# Designing a minibinder against GldD

The target is the gliding motility lipoprotein GldD from Bacteroidota.

Target sequence: MQTAKLFLVSILFFISCGGNQEQGAPRPRGFERIDFPKREYSRYHLDNCHYSFDLPVYAEVKLDPYPAAEECWYNVYYKPFGATLHLSYRQVKDRKDLFKLLNDSREMVFKHVMRADQIVENYVGTDKFQGIFYELDGSTATNAQFYVTDSTEHFLRGSLYFETKTNQDSIAPVLKFIKADMMHLIQTLEWEK

Starting binder sequence: KLKVKELKFRIKDGEAYLLEVRAYDLDDGEEIDVIVPEGNQKPIPASSLGEDPSWYDDFLNDN

Predicted starting complex, target first:
Amino acid sequence: MQTAKLFLVSILFFISCGGNQEQGAPRPRGFERIDFPKREYSRYHLDNCHYSFDLPVYAEVKLDPYPAAEECWYNVYYKPFGATLHLSYRQVKDRKDLFKLLNDSREMVFKHVMRADQIVENYVGTDKFQGIFYELDGSTATNAQFYVTDSTEHFLRGSLYFETKTNQDSIAPVLKFIKADMMHLIQTLEWEK
Amino acid sequence: KLKVKELKFRIKDGEAYLLEVRAYDLDDGEEIDVIVPEGNQKPIPASSLGEDPSWYDDFLNDN
Repeated sequence: MQTAKLFLVSILFFISCGGNQEQGAPRPRGFERIDFPKREYSRYHLDNCHYSFDLPVYAEVKLDPYPAAEECWYNVYYKPFGATLHLSYRQVKDRKDLFKLLNDSREMVFKHVMRADQIVENYVGTDKFQGIFYELDGSTATNAQFYVTDSTEHFLRGSLYFETKTNQDSIAPVLKFIKADMMHLIQTLEWEK
Repeated sequence: KLKVKELKFRIKDGEAYLLEVRAYDLDDGEEIDVIVPEGNQKPIPASSLGEDPSWYDDFLNDN
């Protein structure tokens, strides 16, 4: 009697299922219907504001509608994805103020890190500024935050929020796409007087 | 000389465990990826993330 023969048949079935005769590009329902826009950028200048950057052509920028919003606070709407990047700008008054702004940024990240499974700190900057881009993985209110500063005059903070968190499993490809646009925004950032 | 590009942490019970360090050589831009074993690691409080980012540069350069 040959249990090896039966074992080989079982292995072949597992290999077929596991290796799968993937018809090229099998498509899970729902996730496959995310059409990503063409990645094109244009320089965006904010009226009466101290910074500019490259904006994806599919995105829209508006003044922060919140009544307590300060000057130069803008929202970048990634409309196809229901995601918003909140930009908060502050002028740095002095070195003590800089340390307070840095500490506030760290505390803002900490409020969300307690619900995260992982956090990634990406060190960002040019010869004109430096900062940290935080990625939070897991069930958090925000999945990406950053700050950048020239350490003397300008401090910019960004936080990415989604309108709904009901599709956590499908959010990862969207986050990867938006992260590239946010990294491009940071890499093209210019301070303006 | 090496400069930190990316730090990845696992968060558990308010503590952060370093999982991965990505860095580059300042002279030629070559990237280095260091996977940190979780065993015997002394985690840090998650609230201390980003307090002193230069610490990891010093650690990588063994200074």

All structures and binding effects here are computed, and would need testing in the lab.

## 1. Positions 5, 46, 49 and 51

Is a mutant with lysine 5 to glutamate, alanine 46 to glycine, leucine 49 to asparagine and glutamate 51 to glutamine at least as good as the starting binder?

Prediction: No, it falls short.

Originally, binder Lys5 makes a backbone hydrogen bond with target Tyr123, while loop residues Ala46, Leu49 and Glu51 rest against target Phe110, Ile119 and Arg106, respectively. The mutant cannot be placed reliably on GldD. Losing nonpolar surface from the loop may contribute. The starting design remains the current lead.

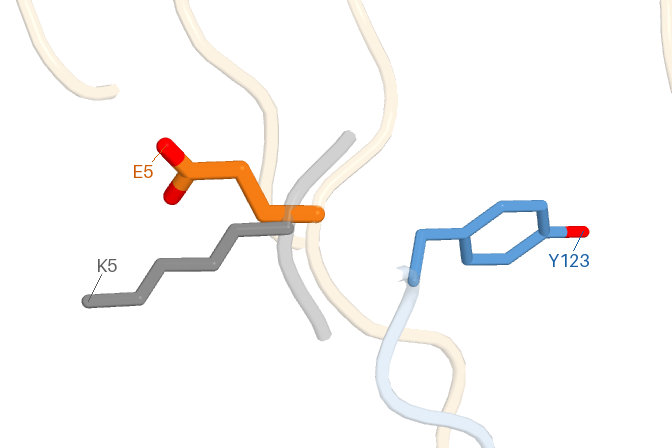
Lysine 5 to glutamate near target Tyr123, with the old side chain gray, the new one orange and the target blue. Here and below, any dashes link polar atoms that lie close in one sampled model; the text follows the consensus of the predictions, so the two can differ.

## 2. Positions 8 and 47

Could lysine 8 to tryptophan and serine 47 to valine give the binder a tighter hold?

Prediction: No, the hold stays similar.

On the binder's first strand, Trp8 keeps lysine's contact with target Val120 and also reaches Gln118. However, loop residue 47 leaves target Phe110 and only grazes Arg106, and binder Glu6 loses target Val120. Gains and losses may cancel, and neither replacement is kept.

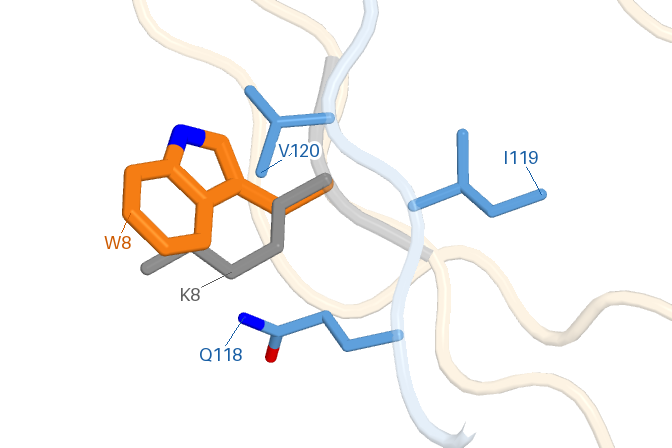
Lysine 8 to tryptophan, with target Gln118, Ile119 and Val120.

## 3. Positions 7 and 19

What happens to affinity with leucine 7 to valine and leucine 19 to aspartate?

Prediction: Affinity holds steady.

Binder Val7 retains the backbone hydrogen bond to target Glu121, but the shorter side chain loses Tyr123. On the second strand, Asp19 gives up a faint contact with target Gln118, which binder Lys8 now meets. Both leucines seem dispensable here, though the current lead keeps them.

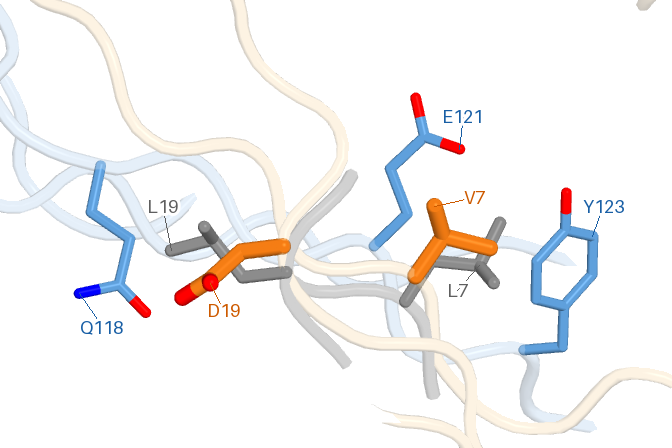
Leucine 7 to valine and leucine 19 to aspartate, with target Gln118, Glu121 and Tyr123.

## 4. Positions 1 and 51

Do lysine 1 to methionine and glutamate 51 to leucine make the binder stick better?

Prediction: No, binding stays roughly where it was.

Neither residue at the binder's tip engages GldD steadily. In the loop, Glu51 lies against target Arg106, whereas Leu51 only brushes it, suggesting that a negative charge is not required. The current lead stands.

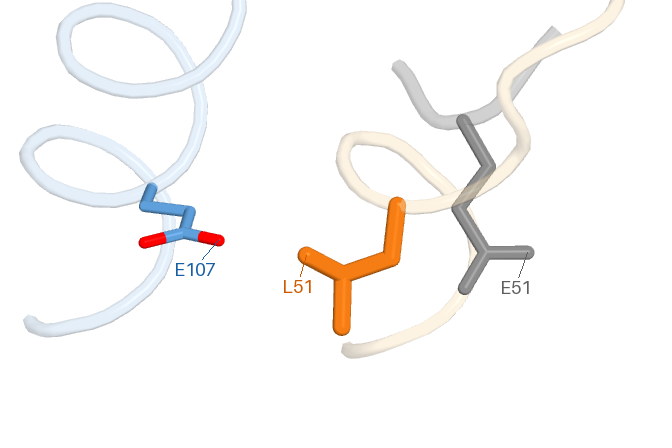
Glutamate 51 to leucine near target Glu107, with the old binder overlaid on the new pose.

## 5. Positions 7 and 10

Claim: leucine 7 to tryptophan with arginine 10 to asparagine beats the current lead. Agree or disagree?

Prediction: Disagree; it binds worse.

Binder Leu7 pairs with the backbone of target Glu121 and leans on Tyr123, while binder Arg10 skims target Asp117 and Gln118. The mutant has no dependable bound structure and is dropped. Bulky tryptophan may disturb the strand pairing, but its effect cannot be separated from asparagine's.

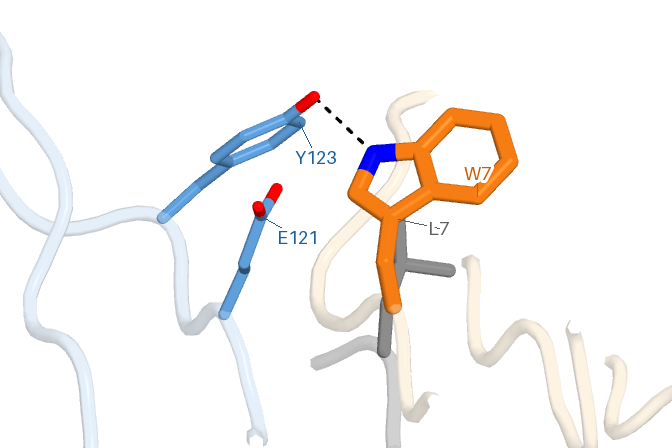
Leucine 7 to tryptophan, with target Glu121 and Tyr123.

## 6. Positions 6 and 29

Does glutamate 6 to serine with glycine 29 to lysine at least match the current lead?

Prediction: Yes, and surpasses it.

The binder shifts, with Ser6 meeting target Asn122 where Glu6 met Val120, and binder Ala46 easing away from target Phe110. Position 29, on the third strand, has no lasting target contact before or after. A small polar residue may fit better beside the target's asparagine, although an indirect effect of Lys29 is possible. Both replacements carry forward.

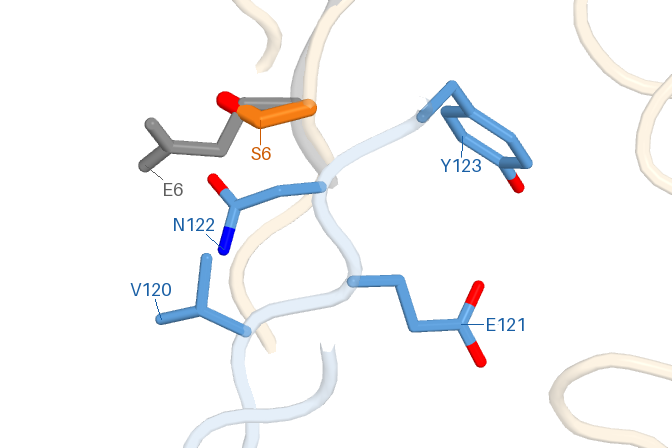
Glutamate 6 to serine, with target Val120, Glu121, Asn122 and Tyr123.

## 7. Positions 4 and 8

Could valine 4 to arginine and lysine 8 to tyrosine tighten the grip on GldD?

Prediction: No, the grip is far looser.

Binder Arg4 trades valine's packing against target Tyr123 for a hydrogen bond to Asn122, while Tyr8 stays on target Val120. As the pose shifts, binder Leu2 reaches target Gln187, binder Lys3 pairs with target Gly125, and binder Ser6 switches from packing to hydrogen bonding with Asn122. These contacts do not readily explain so large a predicted loss. The mutant is set aside.

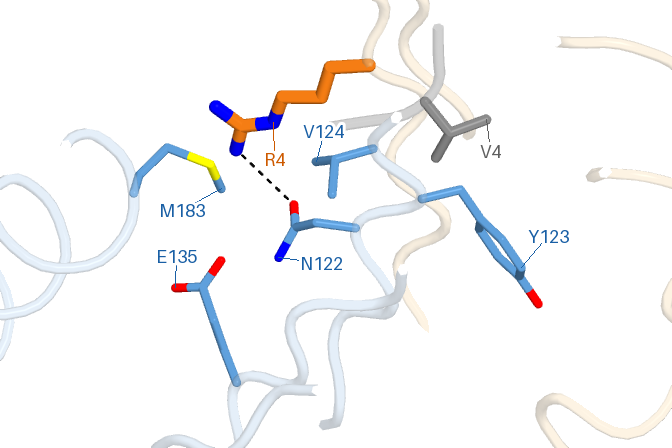
Valine 4 to arginine near target Asn122, Tyr123 and Val124, with the old binder overlaid on the new pose.

## 8. Positions 20 and 46

How does affinity respond to glutamate 20 to glutamine and alanine 46 to valine?

Prediction: Affinity rises.

Binder Ala46 hardly reaches target Phe110, but Val46 settles against both Phe110 and Val113 on the target helix. Binder Ile11 also gains target Gln118. Position 20, on the second strand, stays out of the interface, so better coverage of the hydrophobic patch is the likelier, though unproven, explanation. Both replacements join the current lead.

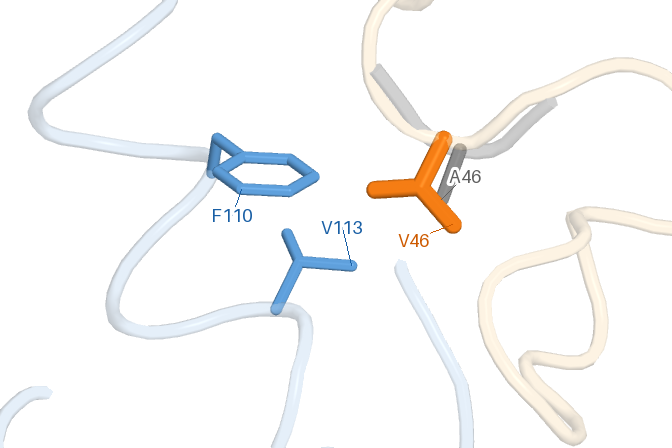
Alanine 46 to valine near target Phe110 and Val113, with the old binder overlaid on the new pose.

## 9. Positions 9 and 19

Would phenylalanine 9 to tyrosine and leucine 19 to proline help the binder stick?

Prediction: No, they make binding much worse.

Binder Tyr9 keeps the backbone hydrogen bond with target Ile119, but its ring leaves that side chain for Phe110 and Glu121. Binder Pro19 loses leucine's light touch on target Gln118 and, lacking a backbone NH, may weaken the binder's sheet. Either could be responsible, and neither is kept.

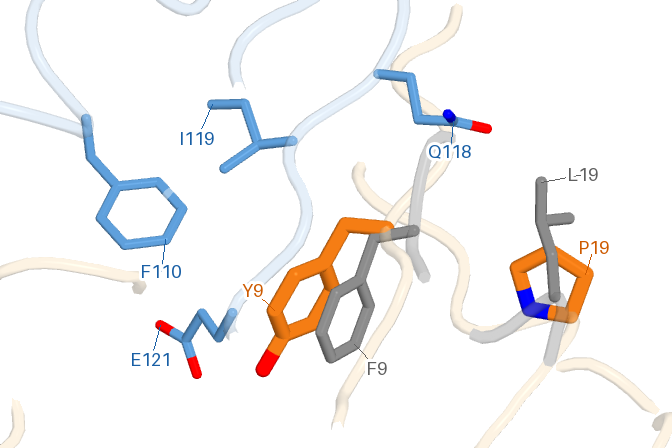
Phenylalanine 9 to tyrosine and leucine 19 to proline, with target Phe110, Gln118, Ile119 and Glu121.

## 10. Positions 5, 6, 49 and 50

Claim: lysine 5 to isoleucine, serine 6 to glycine, leucine 49 to glutamine and glycine 50 to aspartate improve on the current lead. Agree or disagree?

Prediction: Disagree; the mutant binds far worse.

Binder Lys5 pairs with target Tyr123, Ser6 meets target Asn122, and Leu49 and Gly50 lightly touch the target around Arg106. No convincing pose emerges for the mutant, which is discarded. Glycine could loosen the strand, or the new polar residues could reshape the loop.

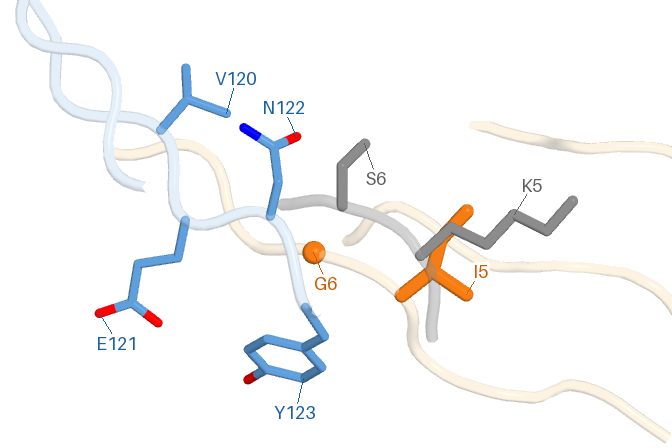
Lysine 5 to isoleucine and serine 6 to glycine, with target Val120 through Tyr123.

## 11. Positions 1 and 22

With the current lead as the bar, does lysine 1 to methionine plus arginine 22 to lysine measure up?

Prediction: Yes, it matches it.

Neither the binder's tip nor position 22 on its second strand makes sustained contact with GldD in either version, which fits the neutral result. The current lead is unchanged.

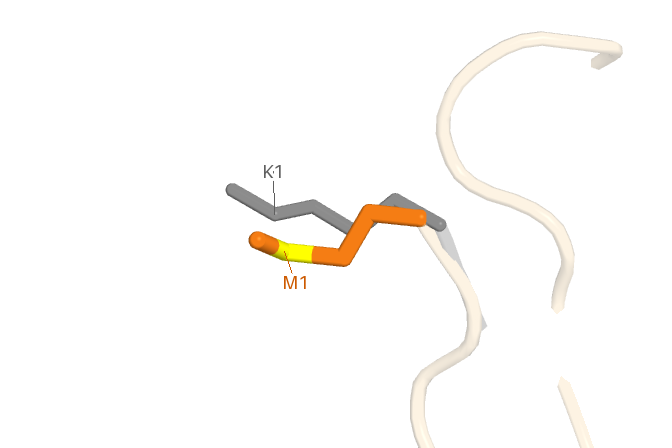
Lysine 1 to methionine, with no target residue close enough to draw.

## 12. Positions 28 and 51

Might aspartate 28 to lysine and glutamate 51 to leucine strengthen the hold?

Prediction: No, the hold is about the same.

The charge reversal at binder position 28 falls in a loop outside the interface. Leu51 lies against target Arg106 as glutamate does, again suggesting that this position needs no charge. Neither replacement is adopted here.

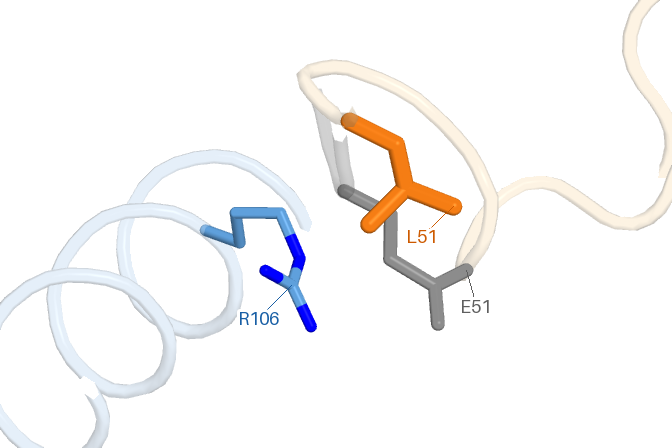
Glutamate 51 to leucine near target Arg106, with the old binder overlaid on the new pose.

## 13. Positions 9 and 51

What do phenylalanine 9 to glutamate and glutamate 51 to glutamine do to affinity?

Prediction: Affinity falls sharply.

Binder Phe9 covers target Ile119, and Glu51 adjoins target Arg106. The mutant's placement is too uncertain to show new contacts. Since position 51 tolerates losing its charge, putting a carboxylate beside hydrophobic Ile119 is the stronger suspect. The current lead stays.

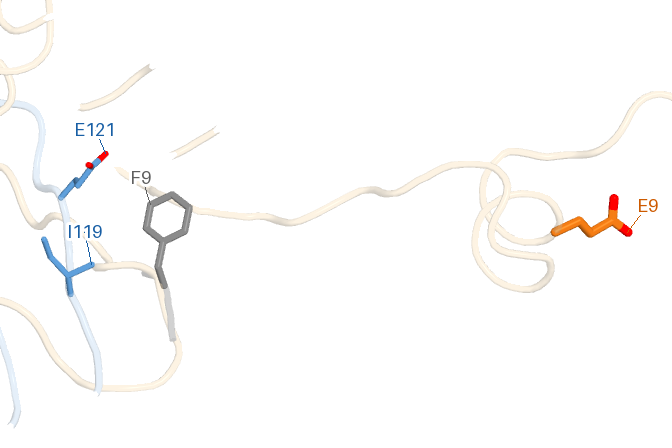
Phenylalanine 9 to glutamate near target Ile119 and Glu121, with the mutant overlaid on the earlier pose.

## 14. Positions 9, 11, 19 and 49

Does the binder stick better with phenylalanine 9 to threonine, isoleucine 11 to arginine, leucine 19 to glutamine and leucine 49 to aspartate?

Prediction: No, binding is much worse.

Binder Phe9 and Ile11 share target Ile119, with Ile11 also nestling against Val113, Asp117 and Gln118. The two leucines make only glancing contacts. Turning all these residues polar or charged probably strips away hydrophobic packing, though individual effects are unknown. The mutant yields no trustworthy pose and is dropped.

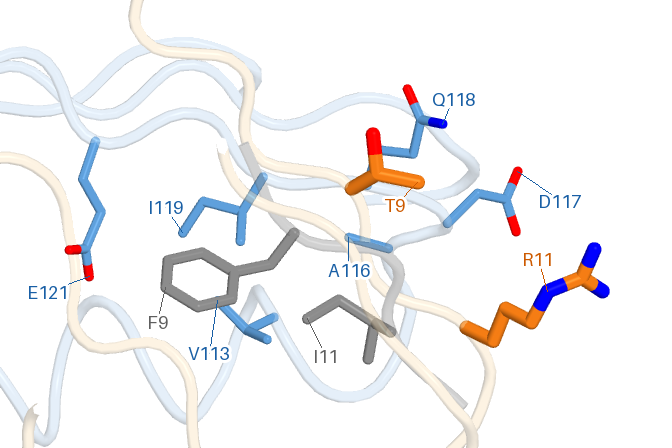
Isoleucine 11 to arginine and phenylalanine 9 to threonine near target Val113, Asp117 and Ile119, with the mutant overlaid on the earlier pose.

## 15. Positions 2, 23, 51 and 55

Claim: leucine 2 to valine, alanine 23 to glycine, glutamate 51 to leucine and tryptophan 55 to lysine make a better binder. Agree or disagree?

Prediction: Agree, it binds better than the current lead.

Binder strand positions 2 and 23 and helix position 55 have no persistent target contact before or after, and position 51 stays against target Arg106. Elsewhere, binder Leu19 settles onto target Gln118, the backbone of binder Leu49 hydrogen bonds to Arg106, and binder Val4 loses target Tyr123. Earlier mutants carrying Leu51 were neutral, so the benefit may be indirect, with no clear single source. All four replacements carry forward.

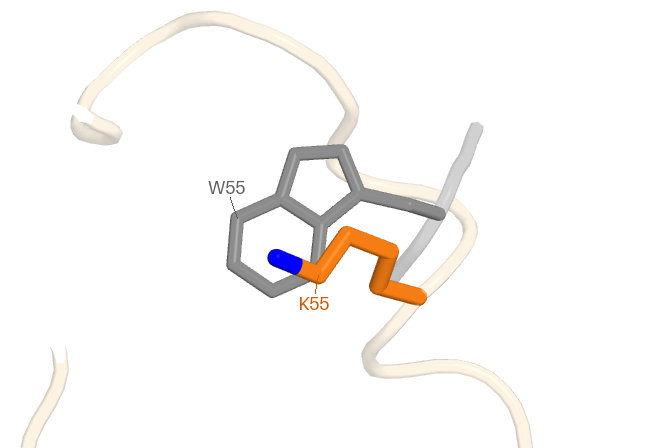
Tryptophan 55 to lysine, with the old binder overlaid on the new pose and no target residue close enough to draw.

## 16. Positions 7, 19, 48 and 51

Is a mutant with leucine 7 to phenylalanine, leucine 19 to asparagine, serine 48 to arginine and leucine 51 to isoleucine at least the current lead's equal?

Prediction: No, it falls far short.

Binder Phe7 preserves the contacts with target Glu121 and Tyr123, as Ile51 does with Arg106. However, Asn19 only grazes target Gln118, Arg48 loses serine's faint contact with Arg106, and binder Leu49 loses its hydrogen bond to Arg106 and its packing against Glu121. A disturbed loop may outweigh the new contacts of binder Val4 with Tyr123 and binder Phe9 with Glu121. None of these replacements is kept.

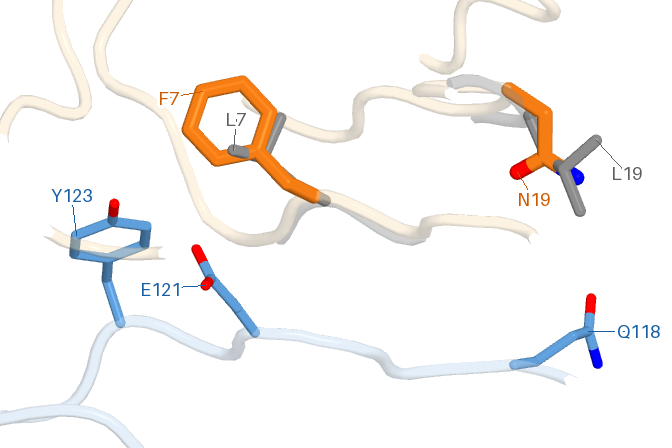
Leucine 7 to phenylalanine and leucine 19 to asparagine, with target Gln118, Glu121 and Tyr123.

## What GldD wants from a binder

The best design is mutant 15, predicted to bind far better than the start. It carries leucine 2 to valine, glutamate 6 to serine, glutamate 20 to glutamine, alanine 23 to glycine, glycine 29 to lysine, alanine 46 to valine, glutamate 51 to leucine and tryptophan 55 to lysine.

Final binder sequence: KVKVKSLKFRIKDGEAYLLQVRGYDLDDKEEIDVIVPEGNQKPIPVSSLGLDPSKYDDFLNDN

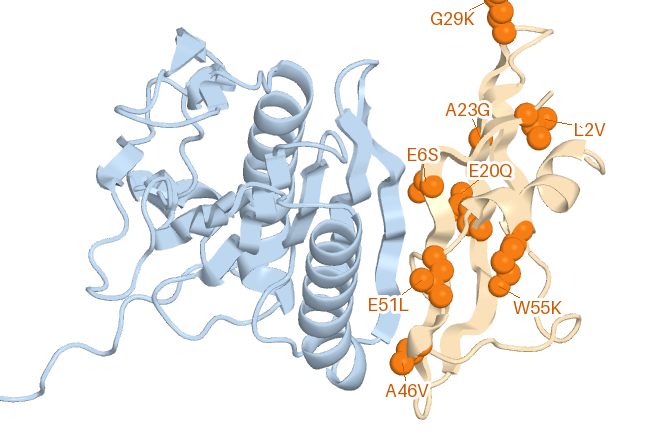
The final complex, with GldD pale blue, the binder pale orange and side chains that differ from the start as orange spheres.

The predictions favor a binder strand paired with GldD's own. In the confidently modelled final interface, binder Lys5, Leu7, Phe9 and Ile11 make backbone hydrogen bonds with target Tyr123, Glu121, Ile119 and Asp117, respectively. The favored side chains are hydrophobic at 9 and 11, covering target Ile119, modest and aliphatic at 7, and small and polar at 6, where serine hydrogen bonds to target Asn122.

They also favor a loop fitted against the target helix, with hydrophobic Val46 on target Val113 and Ser47 on target Phe110. The backbones of binder Ser47 and Leu49 hydrogen bond to target Arg106, and that of Gly50 to target Glu121. Binder position 51 accepts glutamate or leucine.

The predictions argue against replacing the binder's Phe9, or giving it an aromatic residue at 7, arginine at 4, 11 or 48, proline at 19, or a polar residue at 49. Each of these appeared alongside other replacements, so the individual warnings remain inferences.